# Designing a Minibinder for a Carrier Domain, Round by Round

The target, a carrier domain-containing protein from *Anaerobiospirillum thomasii*: MEIKNFISFLEDFLRSFCDDESIKLDENTTLSELPEWSSMALVSSLTTIQSNFNVVADLDKVYSAITVGDLYKAFQ

The binder, an 87-residue minibinder, as it stands at the start: SEEARRSSDVFLANLGKAAEIIDRFEAGEDADRLIEELDVLEQPPDAPPAIYDTRAMVRDVLDGLKRGDPKARLTKRSVREYLRASQ

Carrier domains are small helical proteins that shuttle covalently attached intermediates between enzymes. The structures here are computed, and so is every outcome: we are hearing about predicted shifts in binding, never measured ones. Whether any of these designs binds in reality is unknown.

Now the site. The binder lies against a largely greasy face of the target, with W37, M40, L42, V43, L46 and L59 exposed, Y63 at one side and F13 and F17 at another. Polar groups are scattered among them: S39, S44, T47, Q50, D60. In the starting model, the binder's helix 1 lies near L59, D60 and Y63. Its long loop, with I51 and Y52, covers W37, S38, L42 and Y63. Helix 3 sits over M40, and helix 4 runs from F17 past S44 and V43 to L46 and L59. Each round changes the running best, and a variant replaces it only if it is predicted to do better.

## Round 1: K71->S and Y82->R

Both replacements are on the binder's helix 4. K71 lies against the target's F17, and its side chain hydrogen-bonds to the backbone there. Y82, further along, rests on L46 and L59.

It would seem that K71->S with Y82->R leaves predicted affinity for the target lower, by a plain margin. The starting design remains the running best. The variant has no reliable modelled pose, so we cannot describe new contacts. One plausible reason is that R82 brings a charge to a greasy patch, but the two changes are not separated.

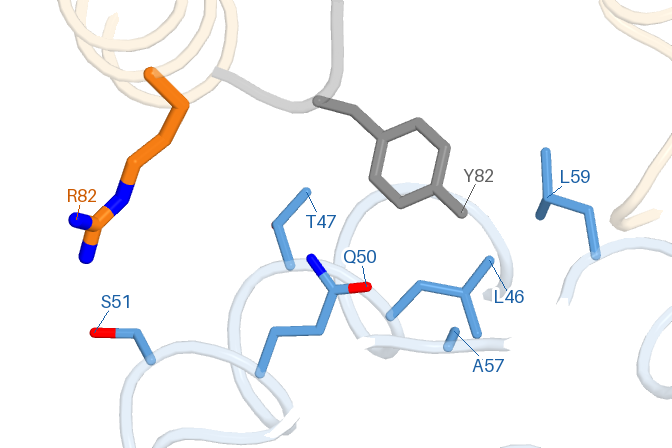
Close-up of Y82->R laid onto the earlier design's pose, with the old side chain in gray, the new one in orange and target residues including L46, Q50 and L59 in blue. Throughout, dashed lines are the polar contacts of just the one model drawn; the text goes by what most predictions agree on, which may be fewer bonds.

## Round 2: D60->N and Y82->F

D60, on the binder's helix 3, sits against the target's M40. The replacement removes its negative charge. Y82 is again the tyrosine over L46 and L59, and phenylalanine is the same ring without the hydroxyl.

Due to D60->N and Y82->F, the interaction is predicted to be strongly reinforced. Both are carried forward. N60 still touches M40, while F82 keeps L46 and L59 and adds Q50. Elsewhere, I51 loses its backbone hydrogen bond to S39, and L74 loses S44. Shedding a charge and a hydroxyl beside apolar residues probably helps, though we can't say how much each contributes.

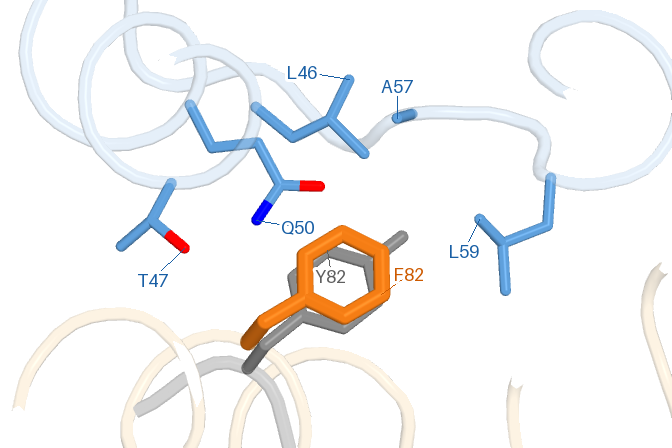
Close-up of Y82->F, with the target's L46, T47, Q50, A57 and L59.

## Round 3: I51->V

I51 is in the binder's long loop and now touches only W37 of the target. Valine is slightly smaller and just as apolar.

For the I51->V variant, predicted affinity relative to the running best rises, by a plain margin. V51 is carried forward. It touches S38 and L42 as well as W37, and L74 regains S44. A compact apolar side chain seems to suit this pocket better than a longer one.

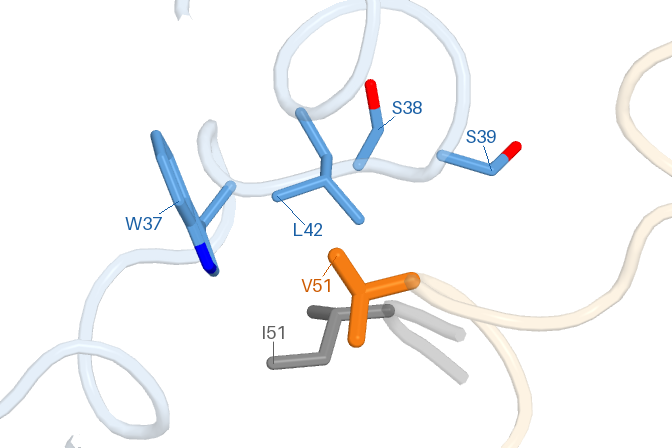
Close-up of I51->V, with the target's W37, S38, S39 and L42.

## Round 4: V51->T

Same loop position. V51 touches W37, S38 and L42, and threonine is close to it in size but carries a hydroxyl.

It would seem that V51->T leaves predicted affinity for the target far lower. V51 stays. T51 keeps W37 and L42, loses S38, and gains a backbone-to-backbone hydrogen bond with S39. Away from the site of change, F82 loses Q50. The likely trouble is a polar group in apolar surroundings, which the extra hydrogen bond does not appear to repay.

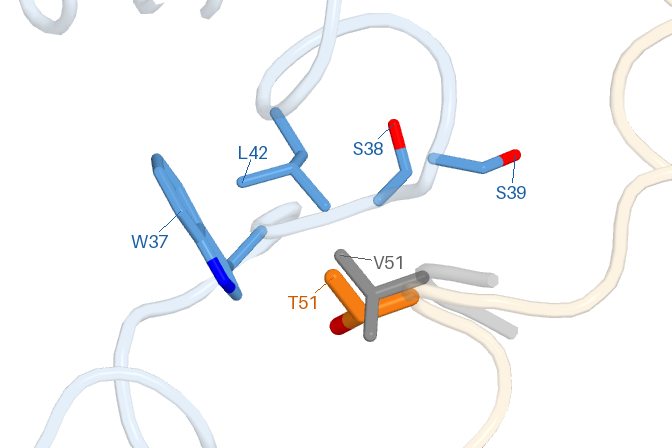
Close-up of V51->T, with the target's W37, S38, S39 and L42.

## Round 5: F11->L and K71->R

F11, on the binder's helix 1, lies against the target's L42 and L59. K71, on helix 4, still touches F17. One replacement trades an aromatic ring for a smaller aliphatic chain, and the other keeps the positive charge.

Due to F11->L and K71->R, the interaction is predicted to be badly undermined. Neither is kept. L11 has no steady contact with the target, and V51 loses S38 and L42. R71, by contrast, holds F17 and hydrogen-bonds to its backbone, and new hydrogen bonds appear from P45, D53 and S78. The lost aromatic surface at 11 is a reasonable suspect, but the pair leaves this unproven.

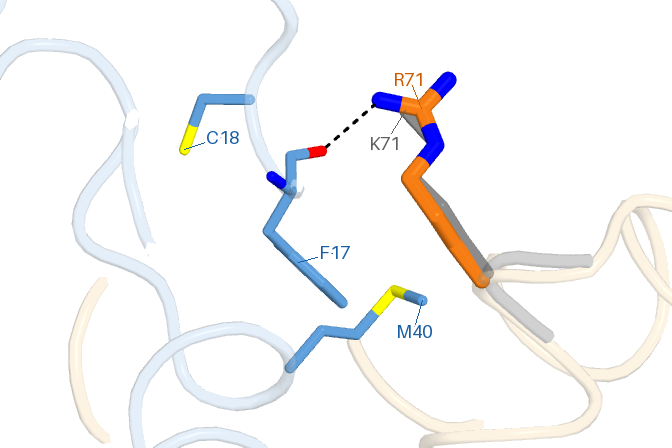
Close-up of K71->R, with the target's F17, C18 and M40.

## Round 6: F11->W

Position 11 again, this time alone. F11 touches L42 and L59, and tryptophan offers a larger aromatic surface.

For the F11->W variant, predicted affinity relative to the running best rises, by a plain margin. W11 is carried forward. It lies on L42 and L46 and gives up L59, while L74 loses S44 and S78 loses V43. The broader ring system probably covers the leucines better, even with those small losses elsewhere.

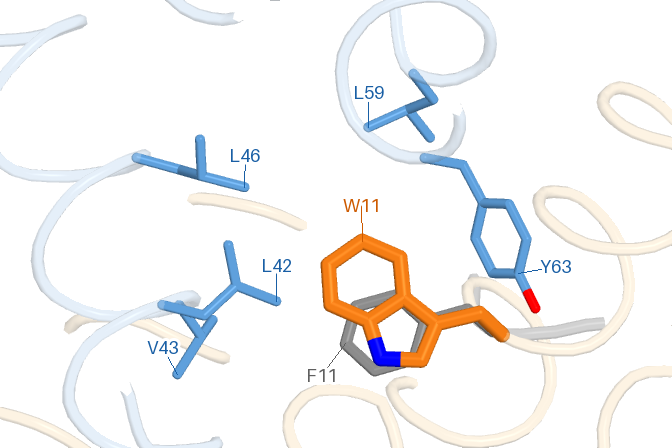
Close-up of F11->W, with the target's L42, V43, L46, L59 and Y63.

## Round 7: T75->W

T75 is in the middle of the binder's helix 4. It touches the target's M40, and its hydroxyl makes a hydrogen bond with S44.

It would seem that T75->W leaves predicted affinity for the target far lower. T75 stays. W75 reaches M40 and V43 but loses the bond to S44. Around it, W11 loses L46 and M57 loses M40. S78 trades S44 for V43, and L74 regains S44. The likely cost is the missing hydrogen bond, perhaps made worse by the indole's bulk.

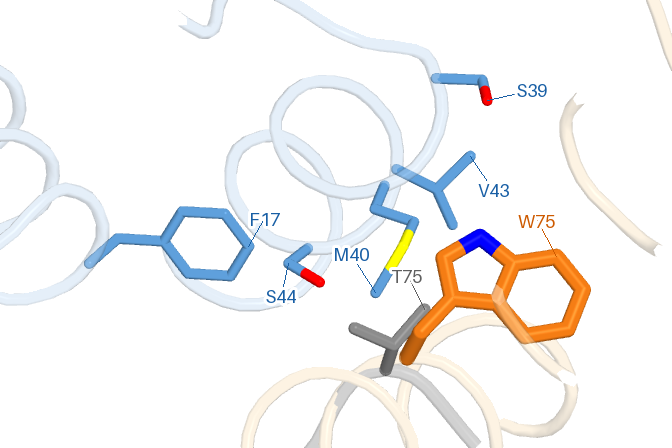
Close-up of T75->W, with the target's F17, S39, M40, V43 and S44.

## Round 8: L15->A and D53->E

L15, on the binder's helix 1, only grazes the target's V43. D53, in the loop, has equally slight contact with S39. Alanine trims the first, and glutamate lengthens the second without changing its charge.

Due to L15->A and D53->E, the interaction is predicted to be badly undermined. Neither is kept. The model gives no trustworthy pose, and the original contacts are too faint to explain so large a drop. The lost apolar bulk at 15 may matter, but nothing here isolates it.

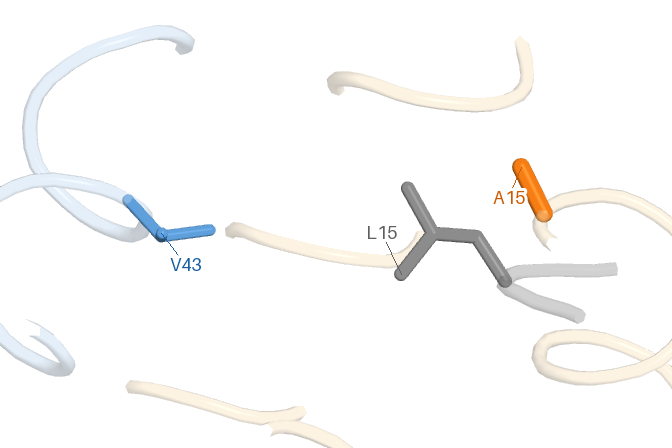
Close-up of L15->A, with the target's V43.

## Round 9: S7->A and I35->L

S7, near the start of the binder's helix 1, touches the target's Y63. I35, on helix 2, has no steady contact with the target.

For the S7->A and I35->L variant, predicted affinity relative to the running best rises, by a plain margin. Both are carried forward. A7 still touches Y63, and L35 remains out of contact. Removing a hydroxyl beside an aromatic ring may help, but the contacts barely change and the credit cannot be divided.

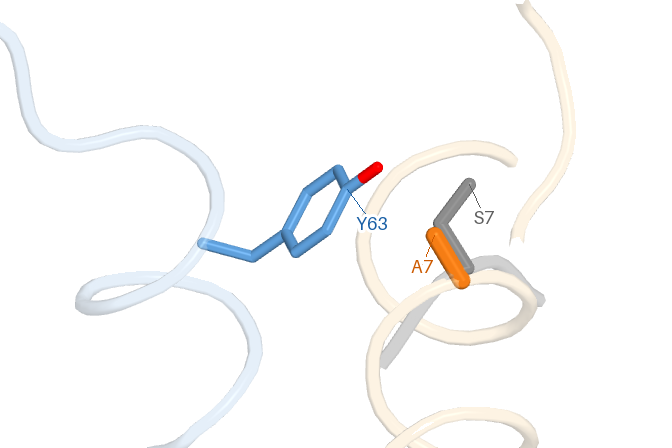
Close-up of S7->A, with the target's Y63.

## Round 10: A4->G and A7->Q

Both sit on the binder's helix 1. A4 touches D60 of the target, and A7 touches Y63. Glycine removes a methyl group, while glutamine adds length and polarity.

It would seem that A4->G with A7->Q leaves predicted affinity for the target lower, by a plain margin. The alanines stay. G4 hardly meets D60, whereas Q7 keeps Y63 and gains a hydrogen bond to it. Glycine's greater flexibility within a helix could be the cost, but this pair does not settle it.

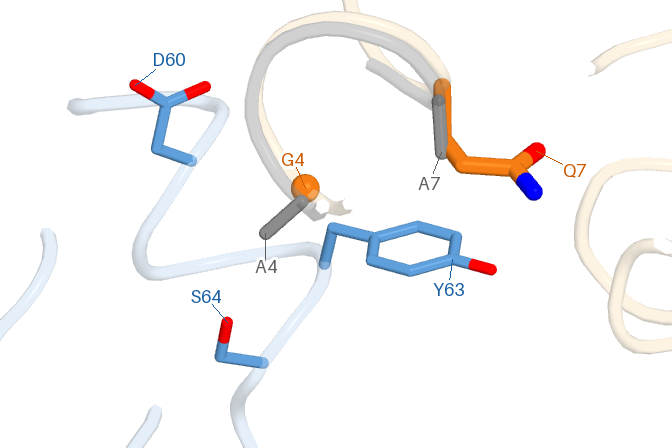
Close-up of A4->G and A7->Q, with the target's D60, Y63 and S64.

## Round 11: A4->L and T75->V

A4 touches the target's D60. T75 touches M40 and hydrogen-bonds with S44. Leucine adds bulk at 4, and valine keeps the threonine's approximate size but not its hydroxyl.

Due to A4->L and T75->V, the interaction is predicted to be undermined, plainly though not drastically. Neither is kept. L4 spreads over D60, Y63 and S64, and V75 touches F17 and M40. K71 gains M40 and a hydrogen bond to the backbone of F17, while V61 loses M40. The loss of the bond to S44 is a likely factor, as it was with W75, but L4 may contribute too.

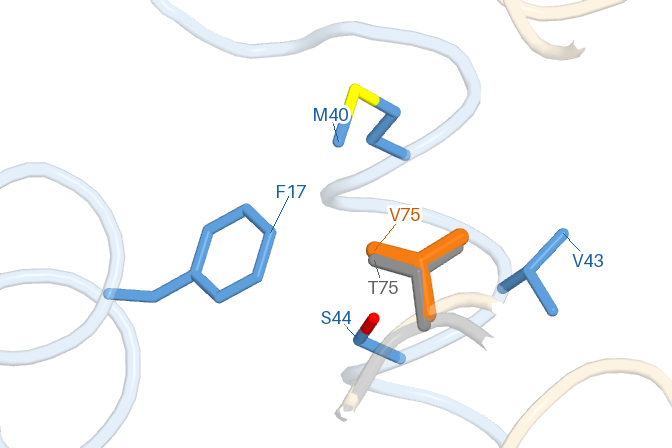
Close-up of T75->V, with the target's F17, M40, V43 and S44.

## Round 12: A85->R

A85 is near the end of the binder's helix 4 and only brushes the target's Q50. Arginine is long, charged and rich in hydrogen-bonding groups.

For the A85->R variant, predicted affinity relative to the running best stays about level. A85 is retained. R85 lies on Q50, bonds to its backbone and also to N54, while P48 gains Y63. Those contacts alone don't explain the lack of benefit. The cost of pinning down a flexible, charged chain may cancel them.

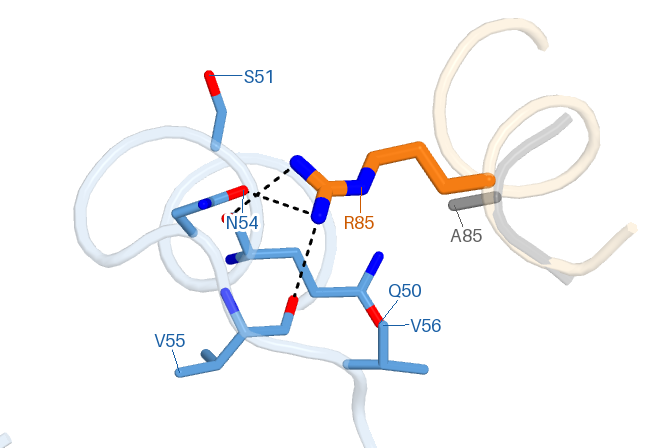
Close-up of A85->R, with target residues including Q50, N54 and V56.

## Round 13: L15->P and Y52->L

L15 grazes V43 from the binder's helix 1. Y52, in the loop, touches L42 and Y63, and its side chain hydrogen-bonds to the backbone of V62.

It would seem that L15->P with Y52->L leaves predicted affinity for the target far lower. Both originals stay. There is no dependable pose to read. Proline tends to disrupt a helix, and leucine cannot make tyrosine's hydrogen bond. Either could be responsible.

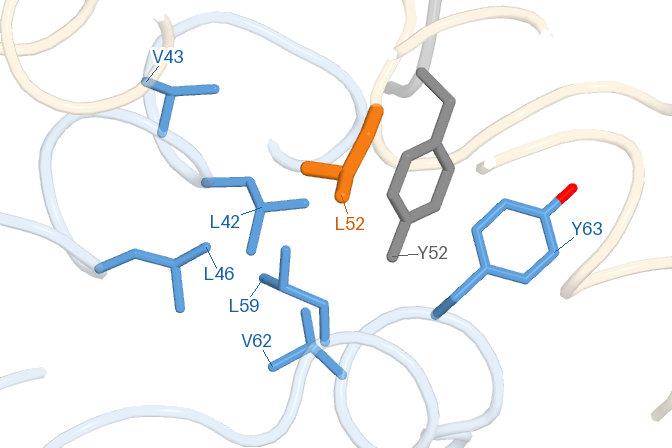
Close-up of Y52->L, with target residues including L42, V62 and Y63.

## Round 14: V79->W

V79, on the binder's helix 4, touches the target's V43. Tryptophan is also largely apolar, but far bigger.

Due to V79->W, the interaction is predicted to be badly undermined. V79 stays. W79 still touches only V43, while A4 loses D60, W11 loses L46 and M57 loses M40. P48 gains Y63, and K71 gains a hydrogen bond to the backbone of F17. The likely reason is size: the extra bulk wins no new partner and seems to disturb its neighbors.

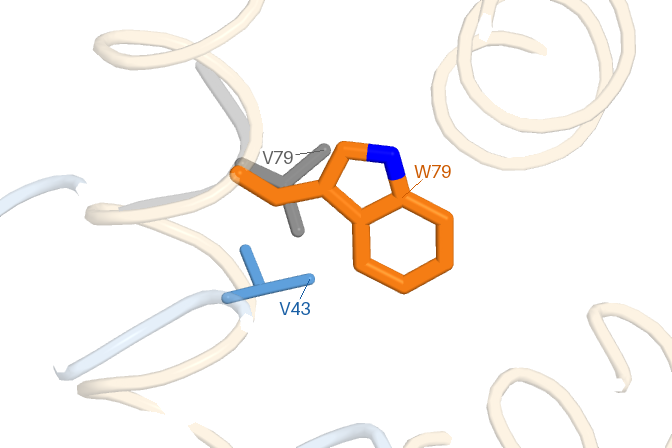
Close-up of V79->W, with the target's V43.

## Round 15: R5->N and S8->F

On the binder's helix 1, R5 has a faint contact with D60 of the target, and S8 rests on L59. Asparagine removes a positive charge, and phenylalanine adds a ring.

For the R5->N and S8->F variant, predicted affinity relative to the running best falls a long way. Neither is kept. N5 has no steady contact. F8 covers L59, D60 and Y63, but W11 swaps L42 and L46 for Y63, and A4 loses D60. M57 gains V43, and K71 forms a salt bridge with D19. Bulk at 8 may be crowding W11 out of place, though the lost charge at 5 could also count.

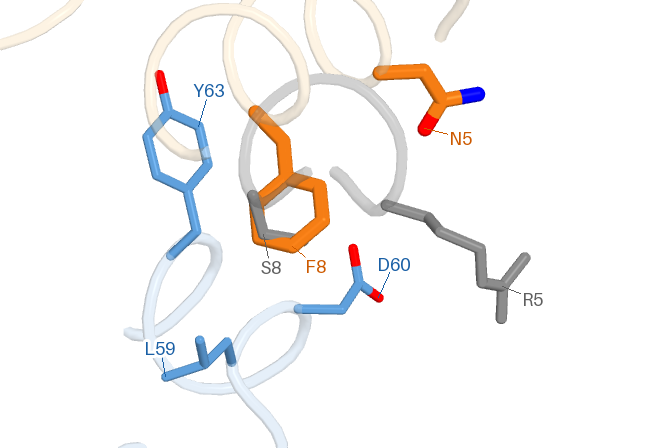
Close-up of S8->F and R5->N, with the target's L59, D60 and Y63.

## Round 16: S78->G and F82->W

Both are on the binder's helix 4. S78 touches S44 and T47, with a hydrogen bond from its backbone to T47. F82 covers L46, Q50 and L59.

It would seem that S78->G with F82->W leaves predicted affinity for the target far lower. Both originals stay. G78 only skims V43 and T47, and W82 gives up Q50 for A57. A4 loses D60, W11 loses L46, and Y52 loses its bond to V62. K71 gains bonds to F17's backbone and D19, and L74 gains S44. Glycine's flexibility and tryptophan's size are both possible causes.

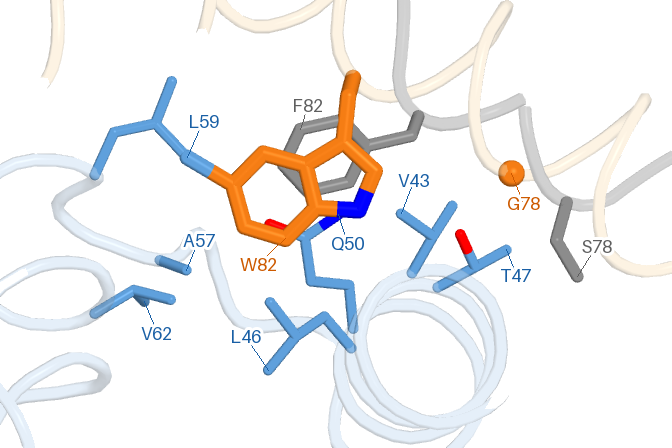
Close-up of F82->W and S78->G, with target residues including L46, T47, Q50, A57 and L59.

## Round 17: V51->F and F82->M

V51 touches W37, S38 and L42 from the binder's loop. F82 covers L46, Q50 and L59 from helix 4. One position gains a ring, and the other loses one.

Due to V51->F and F82->M, the interaction is predicted to be undermined, by a plain margin. Neither is kept. F51 adds L31 and S32 to the old contacts, and M82 adds V43 and T47 while losing Q50. P45 and K71 gain polar bonds, but A4 loses D60, W11 loses L46 and S78 loses S44. More local contact has not helped, and the bulk at 51 may be part of the reason.

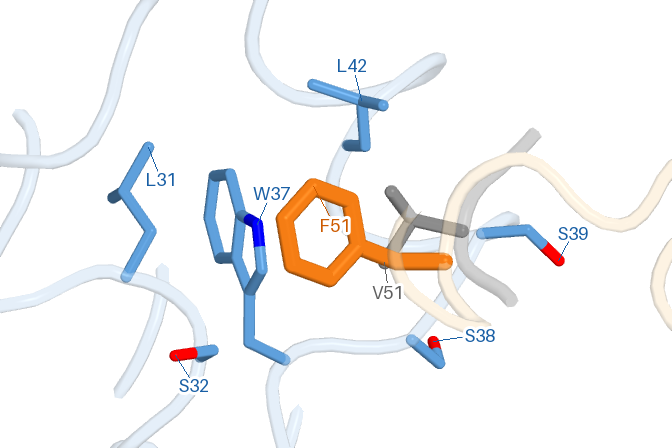
Close-up of V51->F, with target residues including L31, S32, W37 and L42.

## Round 18: S86->N

S86 is close to the end of the binder's helix 4 and has no steady contact with the target. Asparagine is longer, polar and uncharged.

For the S86->N variant, predicted affinity relative to the running best rises, by a plain margin. N86 is carried forward. It forms a hydrogen bond with Q50, and F82 gains V43. A short amide seems well matched to the polar Q50.

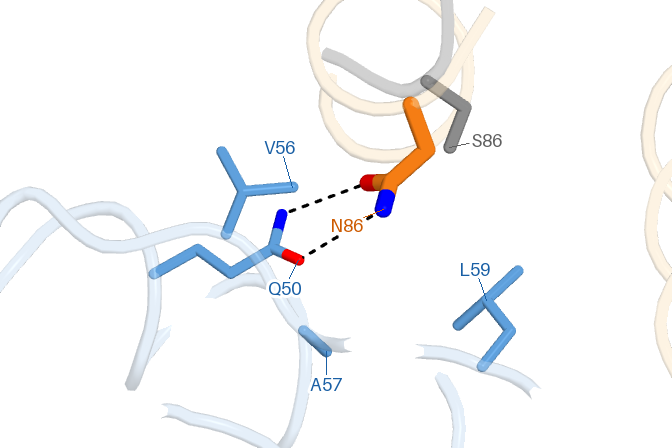
Close-up of S86->N, with the target's Q50, V56, A57 and L59.

## Round 19: K71->F

K71, at the start of the binder's helix 4, lies on the target's F17. Phenylalanine offers an aromatic partner but no charge.

It would seem that K71->F leaves predicted affinity for the target far lower. K71 stays. F71 touches S16 and F17, and L74 gains S44, so the contacts themselves look no poorer. The missing positive charge is a likely reason, since acidic D19 is close enough for K71 to pair with it in some other variants.

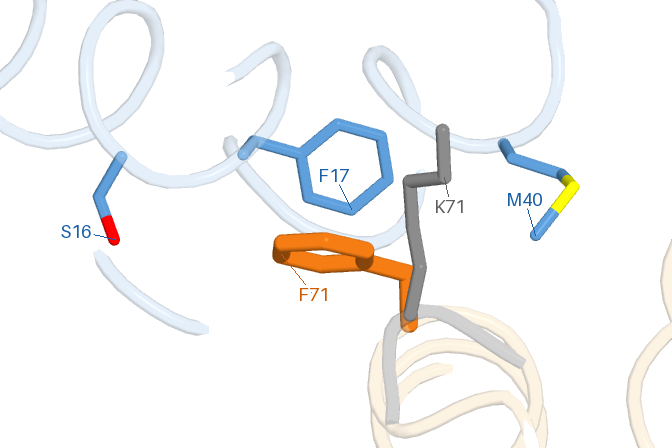
Close-up of K71->F, with the target's S16, F17 and M40.

## What this target wants from a binder

The running best after round 18 is the overall best. It carries A7, W11, L35, V51, N60, F82 and N86, and is predicted to bind far better than the starting design: SEEARRASDVWLANLGKAAEIIDRFEAGEDADRLLEELDVLEQPPDAPPAVYDTRAMVRNVLDGLKRGDPKARLTKRSVREFLRANQ

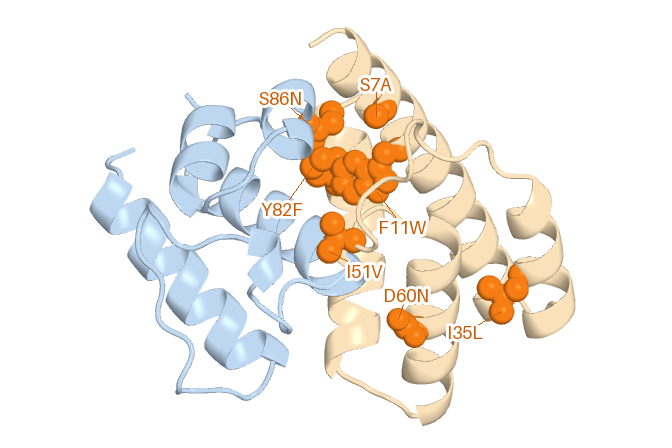
The whole final complex, with the target in pale blue, the binder in pale orange and the side chains that differ from the start as orange spheres.

The predictions favor aromatic cover over the target's leucines. Tryptophan at 11 does best on L42 and L46. At 82, phenylalanine serves L46 and L59, and the arginine, tryptophan and methionine variants all fare worse, though each came with a second change. At 51, facing W37 and L42, the choice is a compact apolar valine: threonine alone is costly, and phenylalanine does poorly in a pair.

Polar groups earn their place where they have a partner. T75 should keep its hydroxyl for S44, and N86 answers Q50. K71 is best left as lysine near F17 and D19. Y52, bonded to V62's backbone, also looks worth keeping, but was only tested alongside a proline. N60 beside M40 arrived with F82, so its own share is unknown.

Avoid bulk where the fit is close. Tryptophan at 79, against V43, is predicted to cost a great deal, and a large ring at 8 is suspect. Alanine at 4 and 7 remains the favored choice near D60 and Y63, with less certainty because those tests were paired. Above all, new contacts are not enough: several variants gain them and are still predicted to bind more weakly.